Side-chain changes in an antibody Fv against an mRNA interferase

An arginine on one strand of the target, an mRNA interferase from candidate-phyla bacteria, met both chains of the starting antibody Fv, forming a salt bridge with the heavy chain and hydrogen bonds with the light chain. All structures and binding effects described here, however believable, were computed rather than measured.

Target sequence: MNDFDSWNILKQKIHARSSAFGLYANSGDVWIASLGQNIGVEQNGKGINFARPVLIVSKFNSQMVWVVPLSTKQKKVDFYFNFVDPYKQPNSLILAQLRLISTKRLKRKIYKLPKNQLDDIKNRLKTYL

Starting Fv: VH: EVKLLESGPGLVQPSQTLSLTCTVSGFSLSEFEVSWVRQPPGKGLEWIAAIWLDGVKFYNSALKSRLSINRDTSKSQVFLKMNSLQTEDTAIYFCTRTSALYGAQYWGPGTMVTVSS VL: DIQMTQSPPSLSASLGDKVTITCQASQDVSKLFAWYQQKPGKAPRQLIRYASTLDLGTPSRFSGSGSGRDFSFSISNVASEDIASYYCLQTDDLYTFGAGTKLEIK

Modelled complex:
Amino acid sequence: MNDFDSWNILKQKIHARSSAFGLYANSGDVWIASLGQNIGVEQNGKGINFARPVLIVSKFNSQMVWVVPLSTKQKKVDFYFNFVDPYKQPNSLILAQLRLISTKRLKRKIYKLPKNQLDDIKNRLKTYL
Amino acid sequence: EVKLLESGPGLVQPSQTLSLTCTVSGFSLSEFEVSWVRQPPGKGLEWIAAIWLDGVKFYNSALKSRLSINRDTSKSQVFLKMNSLQTEDTAIYFCTRTSALYGAQYWGPGTMVTVSS
Amino acid sequence: DIQMTQSPPSLSASLGDKVTITCQASQDVSKLFAWYQQKPGKAPRQLIRYASTLDLGTPSRFSGSGSGRDFSFSISNVASEDIASYYCLQTDDLYTFGAGTKLEIK
């Protein structure tokens, strides 16, 4: 079974479950989320759960958030925001991969970024809009 | 300089309530998850409870009816209560800073709890 | 709940041997998986996180692999300081430790 077929099966399960984690999700949170198997350069999730850490940059309601994916690789590219996370590990945000997701895709909260760092990220995102 | 330190009563009697305290330093409880893990003498490790950075609480399903985890972020303390103690609850109790991505990297030295009449 | 099956429960090895410990999760946990060493009277020490990433200070003779349900941990060139118990941990759905593997040097 290829990754698109496997993701379609998981996607239907995710769609059918409740959005219980939406009440706990807030701007600045980093969550593991099922991003799925996507198209071209669009960010995919990894492993059988098609998952990747994401930063919630904006919360609109308990069901709908804007996220950017995290990467363990740091790059000197305009749309990478390199930082050191609260666990002292080098990370980056791939700002160009900003997207809407349903909070049904959220699996596990990991940490929260400091407000000043979140504000810097939001300001950088504004320069692309 | 992340440190965790457990404290507890040592010896308790069956049917009593266990109260444990984990005092942390080098990080804020409002920023990191903390878990309790126990180990009966000569046996393996058992995760028993966690409290998330935002205060959401989780429990081992087999023990859930007897457990309560709480915290005081201003005092850097996490608390565990376990009701209706039995001799099989005799164990070393550890607190540890846990994460789904980064595991349990920092541990306290543990505190021994003996449940005996 | 996720159950963890760790094997073997004990190992006896000679210095310089390669040993392998396995864990199987009852469901897919992707790479949310860690390995611990515990010496008698001490707290566990994390050796490996995210299935295969060595923690800072973990000797390179330790390795981990696997994803999904099946995970392996190996020690190449076993040394006397490796006498300990070893535990796996899944971190995807809360936390579940394996039952442990006691390593002895003969």

That arginine was R108. Target residues carry no prefix, while H: and L: mark the antibody's heavy and light chains, each numbered sequentially rather than by an antibody scheme. Every candidate was made from, and compared with, the parent sequence, meaning the best design up to that point.

1. The changes H:D54→E and H:R97→K together came out far behind in the prediction. In the parent sequence, H:D54 in CDR-H2 formed a salt bridge with K109, and H:R97 in CDR-H3 lay against Y87. The candidate could not be placed reliably on the target. Both charges were preserved, which suggested that length or shape mattered at one or both positions.

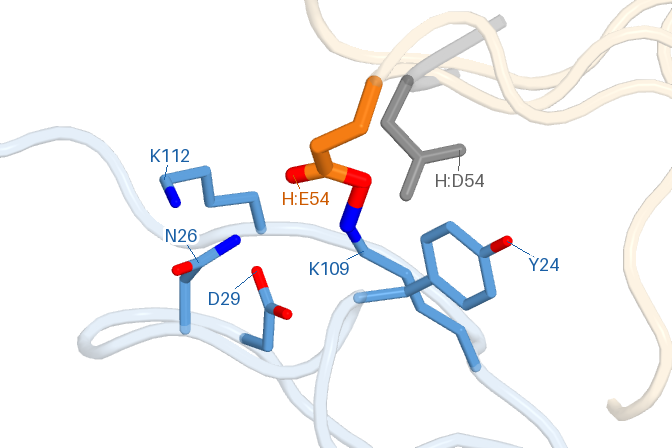
H:D54→E is shown near Y24, N26, D29, K109 and K112, with the old side chain gray, the new one orange and target residues blue. Each close-up shows one of several predicted models, with close polar atoms joined by dashes; the text counts only contacts that most of the models share.

2. L:Y95→T, in CDR-L3, was predicted to weaken binding greatly. The tyrosine had rested against R108 and hydrogen-bonded to it, whereas threonine gave no dependable model of the complex. Threonine also has a hydroxyl, but it probably lacked the reach and surface of the ring.

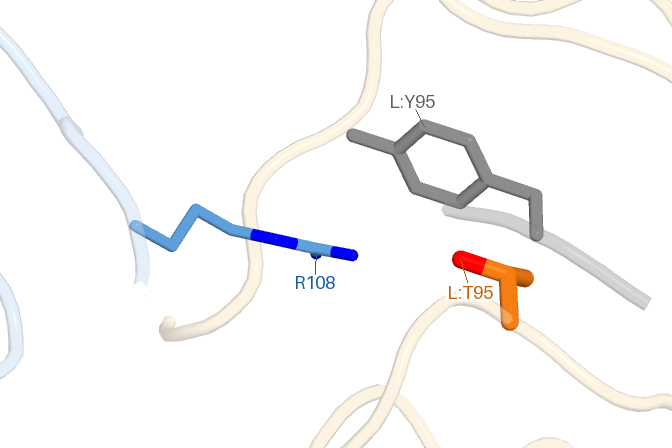
L:Y95→T is shown beside target R108.

3. With H:V56→W, computed binding went down sharply. This CDR-H2 valine had touched Y24, and the candidate had no well-defined binding mode. The much larger indole may not have fitted beside that target loop.

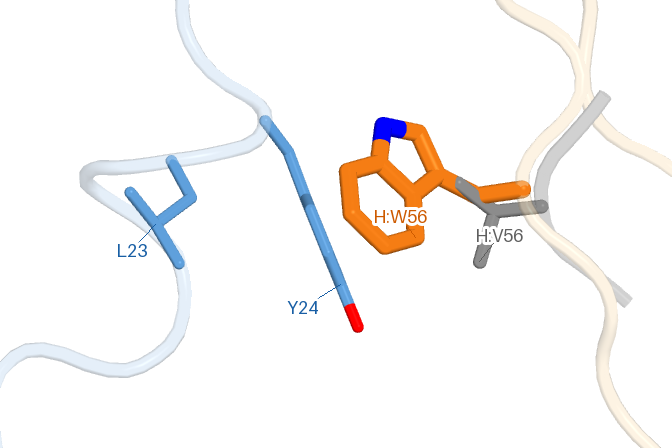
H:V56→W is shown with target L23 and Y24.

4. H:D54→L scored far below the parent sequence. Leucine could not replace the salt bridge to K109, and the antibody's placement became uncertain. A hydrocarbon side chain was presumably a poor partner for the lysine's charged tip.

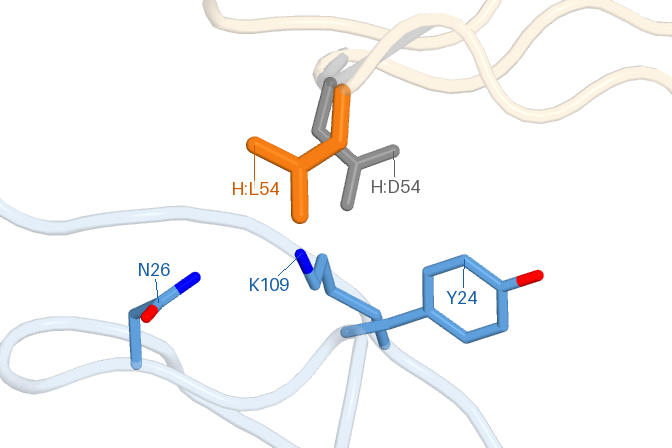
H:D54→L is laid onto the earlier design's pose, near target Y24, N26 and K109.

5. H:D54→Q came out far behind in the prediction. Glutamine is polar, but it is neutral and longer than the aspartate that had paired with K109, and no trustworthy complex emerged. Polarity alone appeared insufficient here.

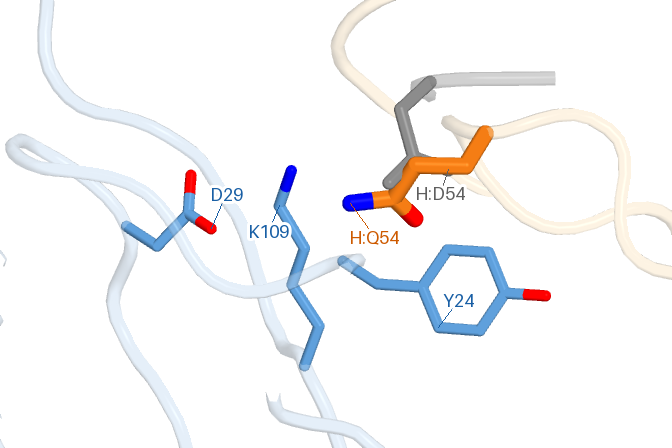
H:D54→Q is shown with target Y24, D29 and K109.

6. L:K31→E, in CDR-L1, was predicted to strengthen binding. The lysine had made no lasting contact, while the glutamate formed a salt bridge with K46 in a target loop. Elsewhere, L:Q27 gained contact with I48, H:F32 parted from P86, H:R97 parted from Y87, and L:D92 lost its salt bridge to K107. Offering K46 an opposite charge apparently outweighed those losses, and this candidate became the parent sequence.

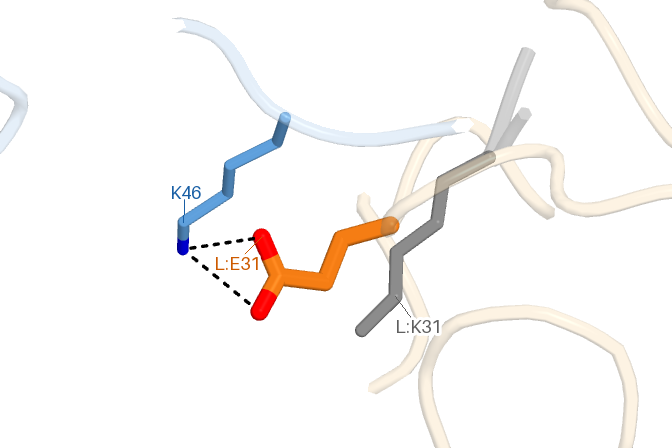
L:K31→E is shown beside target K46.

7. After H:S99→F, in CDR-H3, computed binding went down steeply. The serine had sat against Y87, and the phenylalanine candidate found no convincing position on the target. Aromatic rings can stack, but there may have been too little room for another here.

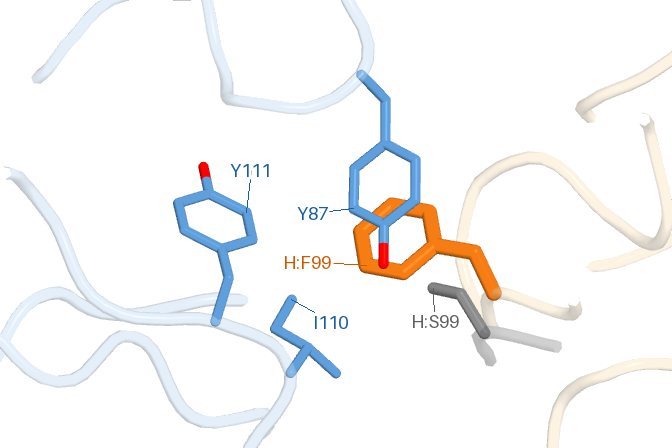
H:S99→F is shown with target Y87, I110 and Y111.

8. The pair L:R49→Y and L:Y95→F scored below the parent sequence. At framework position L:49, tyrosine kept the hydrogen bond to Q89. Phenylalanine at L:95 still lay against R108 but could not hydrogen-bond to it. H:F32 regained P86, while L:Q27 lost I48. The missing hydroxyl was a plausible cause, although the effects of the two changes could not be separated.

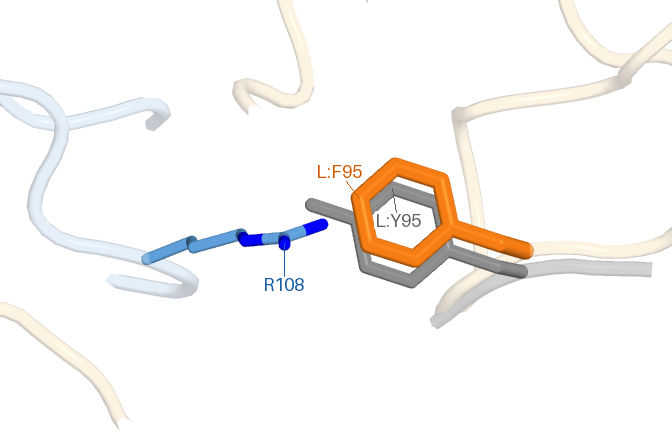
L:Y95→F is shown beside target R108.

9. H:D54→N with H:S99→G was predicted to weaken binding severely. The original residues had engaged K109 and Y87, respectively, and the new complex was too uncertain to interpret. Asparagine kept roughly the shape of aspartate without its charge, and glycine may have loosened CDR-H3. Either could have been responsible.

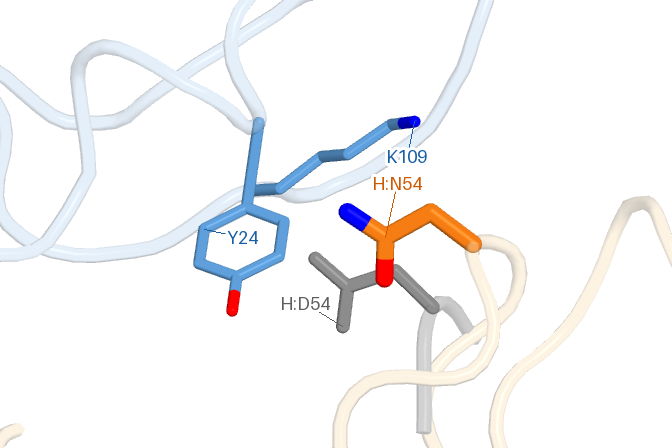
H:D54→N is shown with target Y24 and K109.

10. L:T91→D, in CDR-L3, came out behind in the prediction. The threonine had only grazed R108, and the aspartate made no persistent contact with the target. Meanwhile, K46 lost both its contact with L:S30 and its salt bridge with L:E31, so the cost may have arisen indirectly, through CDR-L1.

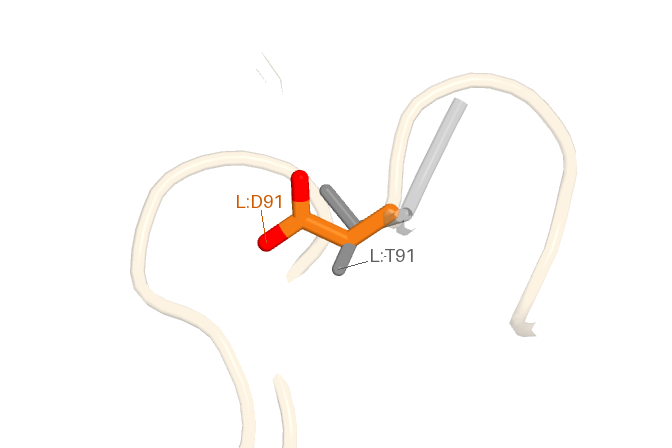
L:T91→D is shown with no target residue close enough to be drawn.

11. H:L101→M together with L:D28→E scored about level with the parent sequence. In CDR-H3, methionine covered P53 and I110 as leucine had, consistent with a patch that accepted either hydrophobic side chain. In CDR-L1, contact with G47 and I48 gave way to a backbone-to-backbone hydrogen bond with I48, and elsewhere H:F32 regained P86. Neither change was carried forward.

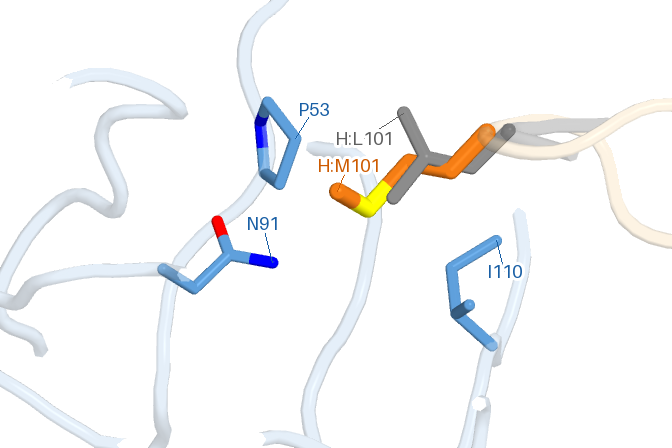
H:L101→M is shown with target P53, N91 and I110.

12. With H:A100→D and L:R49→S, computed binding went down by a wide margin. The CDR-H3 alanine had touched R108, and the framework arginine had hydrogen-bonded to Q89. No reliable complex was obtained. Aspartate may have been costly to bury near the hydrophobic I32 and I110, or serine too short to reach Q89.

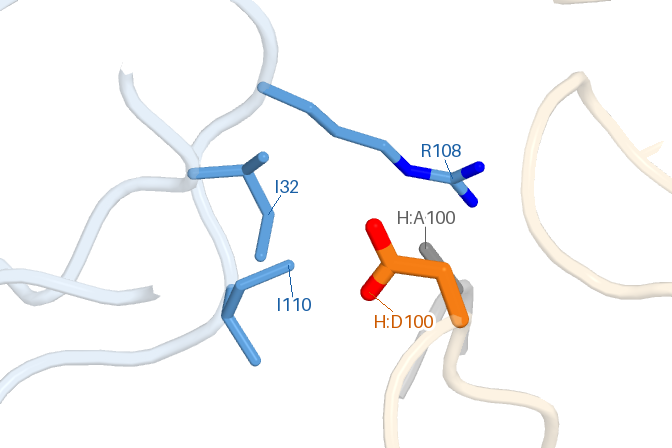
H:A100→D is shown with target I32, R108 and I110.

13. H:Y102→K combined with L:L32→Y scored far below the parent sequence. H:Y102 in CDR-H3 had hydrogen-bonded to D85 and N91 while nestling among D85, Y87 and Q89, whereas L:L32 in CDR-L1 had merely brushed I32. The candidate's binding mode was unresolved. Losing so well-connected a tyrosine was a likely explanation, though added bulk at L:32 could have contributed.

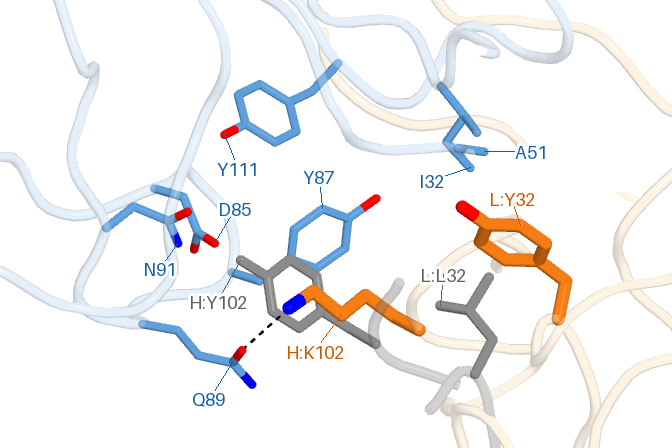
H:Y102→K and L:L32→Y are shown among target residues including I32, D85, Y87, Q89 and N91.

14. H:W52→D with H:V56→I, both in CDR-H2, came out far ahead in the prediction. The tryptophan had contacted F21, W31, R108 and K109, yet the aspartate found no consistent partner. Isoleucine reached Y24, which the valine no longer touched steadily in this parent sequence. H:F32 regained P86, while H:A100 and L:Y95 lost their close packing with R108. The contacts did not readily explain so large a gain. A better fit against Y24, or negative charge near the basic strand, may have helped, but neither change was tested alone. Both were carried forward.

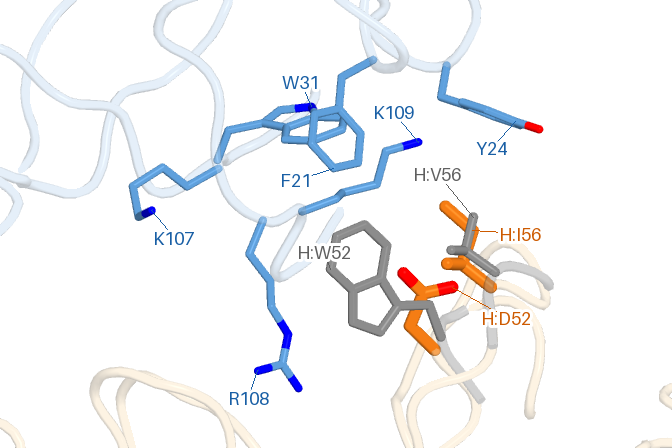
H:W52→D and H:V56→I are shown with target F21, Y24, W31, K107, R108 and K109.

15. H:A100→S was predicted to weaken binding. Alanine had lightly touched I32, R108 and I110, whereas serine skimmed only the isoleucines, and L:Y95 lost its hydrogen bond to R108. As with the earlier aspartate, a polar group may have been ill suited to this partly hydrophobic spot.

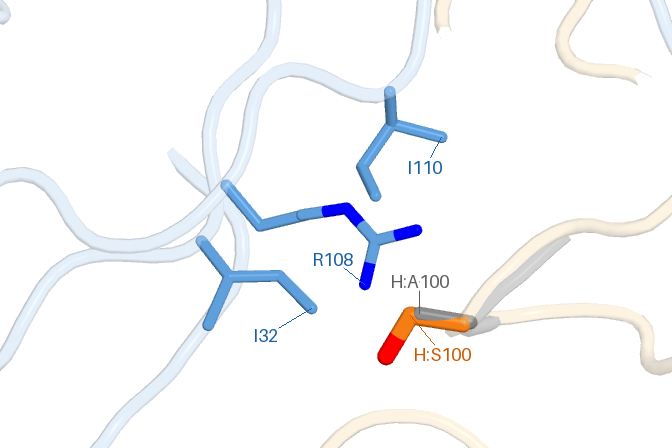
H:A100→S is shown with target I32, R108 and I110.

The best design overall was candidate 14, which carried L:K31→E, H:W52→D and H:V56→I. It came out far ahead of the starting Fv in the prediction, with a confidently modelled interface.

Final Fv: VH: EVKLLESGPGLVQPSQTLSLTCTVSGFSLSEFEVSWVRQPPGKGLEWIAAIDLDGIKFYNSALKSRLSINRDTSKSQVFLKMNSLQTEDTAIYFCTRTSALYGAQYWGPGTMVTVSS VL: DIQMTQSPPSLSASLGDKVTITCQASQDVSELFAWYQQKPGKAPRQLIRYASTLDLGTPSRFSGSGSGRDFSFSISNVASEDIASYYCLQTDDLYTFGAGTKLEIK

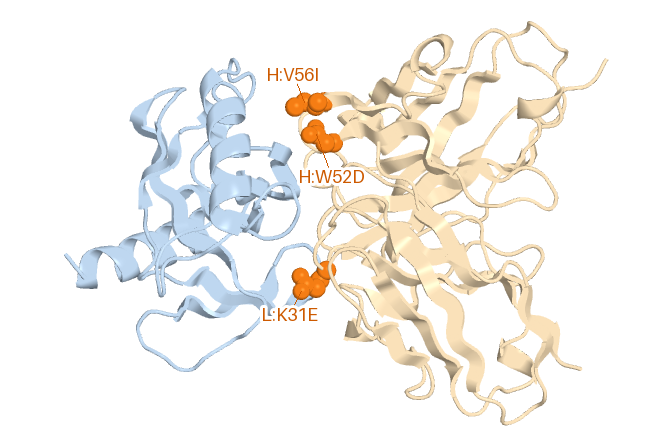
The whole final complex is shown with the target pale blue, the binder pale orange and the side chains that differ from the start as orange spheres.

Taken together, the predictions favored acidic side chains facing the target's basic residues: H:E33 at R108, H:D54 at K109 and L:E31 at K46. They favored keeping the hydrogen-bonding tyrosines, H:Y102 at D85 and N91 and L:Y95 at R108, along with a side chain at L:49 long enough to bond to Q89. Hydrophobic residues carried much of the remaining interface, with H:L101 on I32, P53 and I110, H:F32 on P86 and Y87, and H:L53 on K109 and Y111. Aspartate at H:52 and isoleucine at H:56 were favored as a pair.

The predictions disfavored large aromatic side chains at H:56 and H:99, polar ones at H:100, aspartate at L:91, and every candidate that replaced H:D54, L:Y95 or H:Y102, although several of those replacements were seen only alongside another change.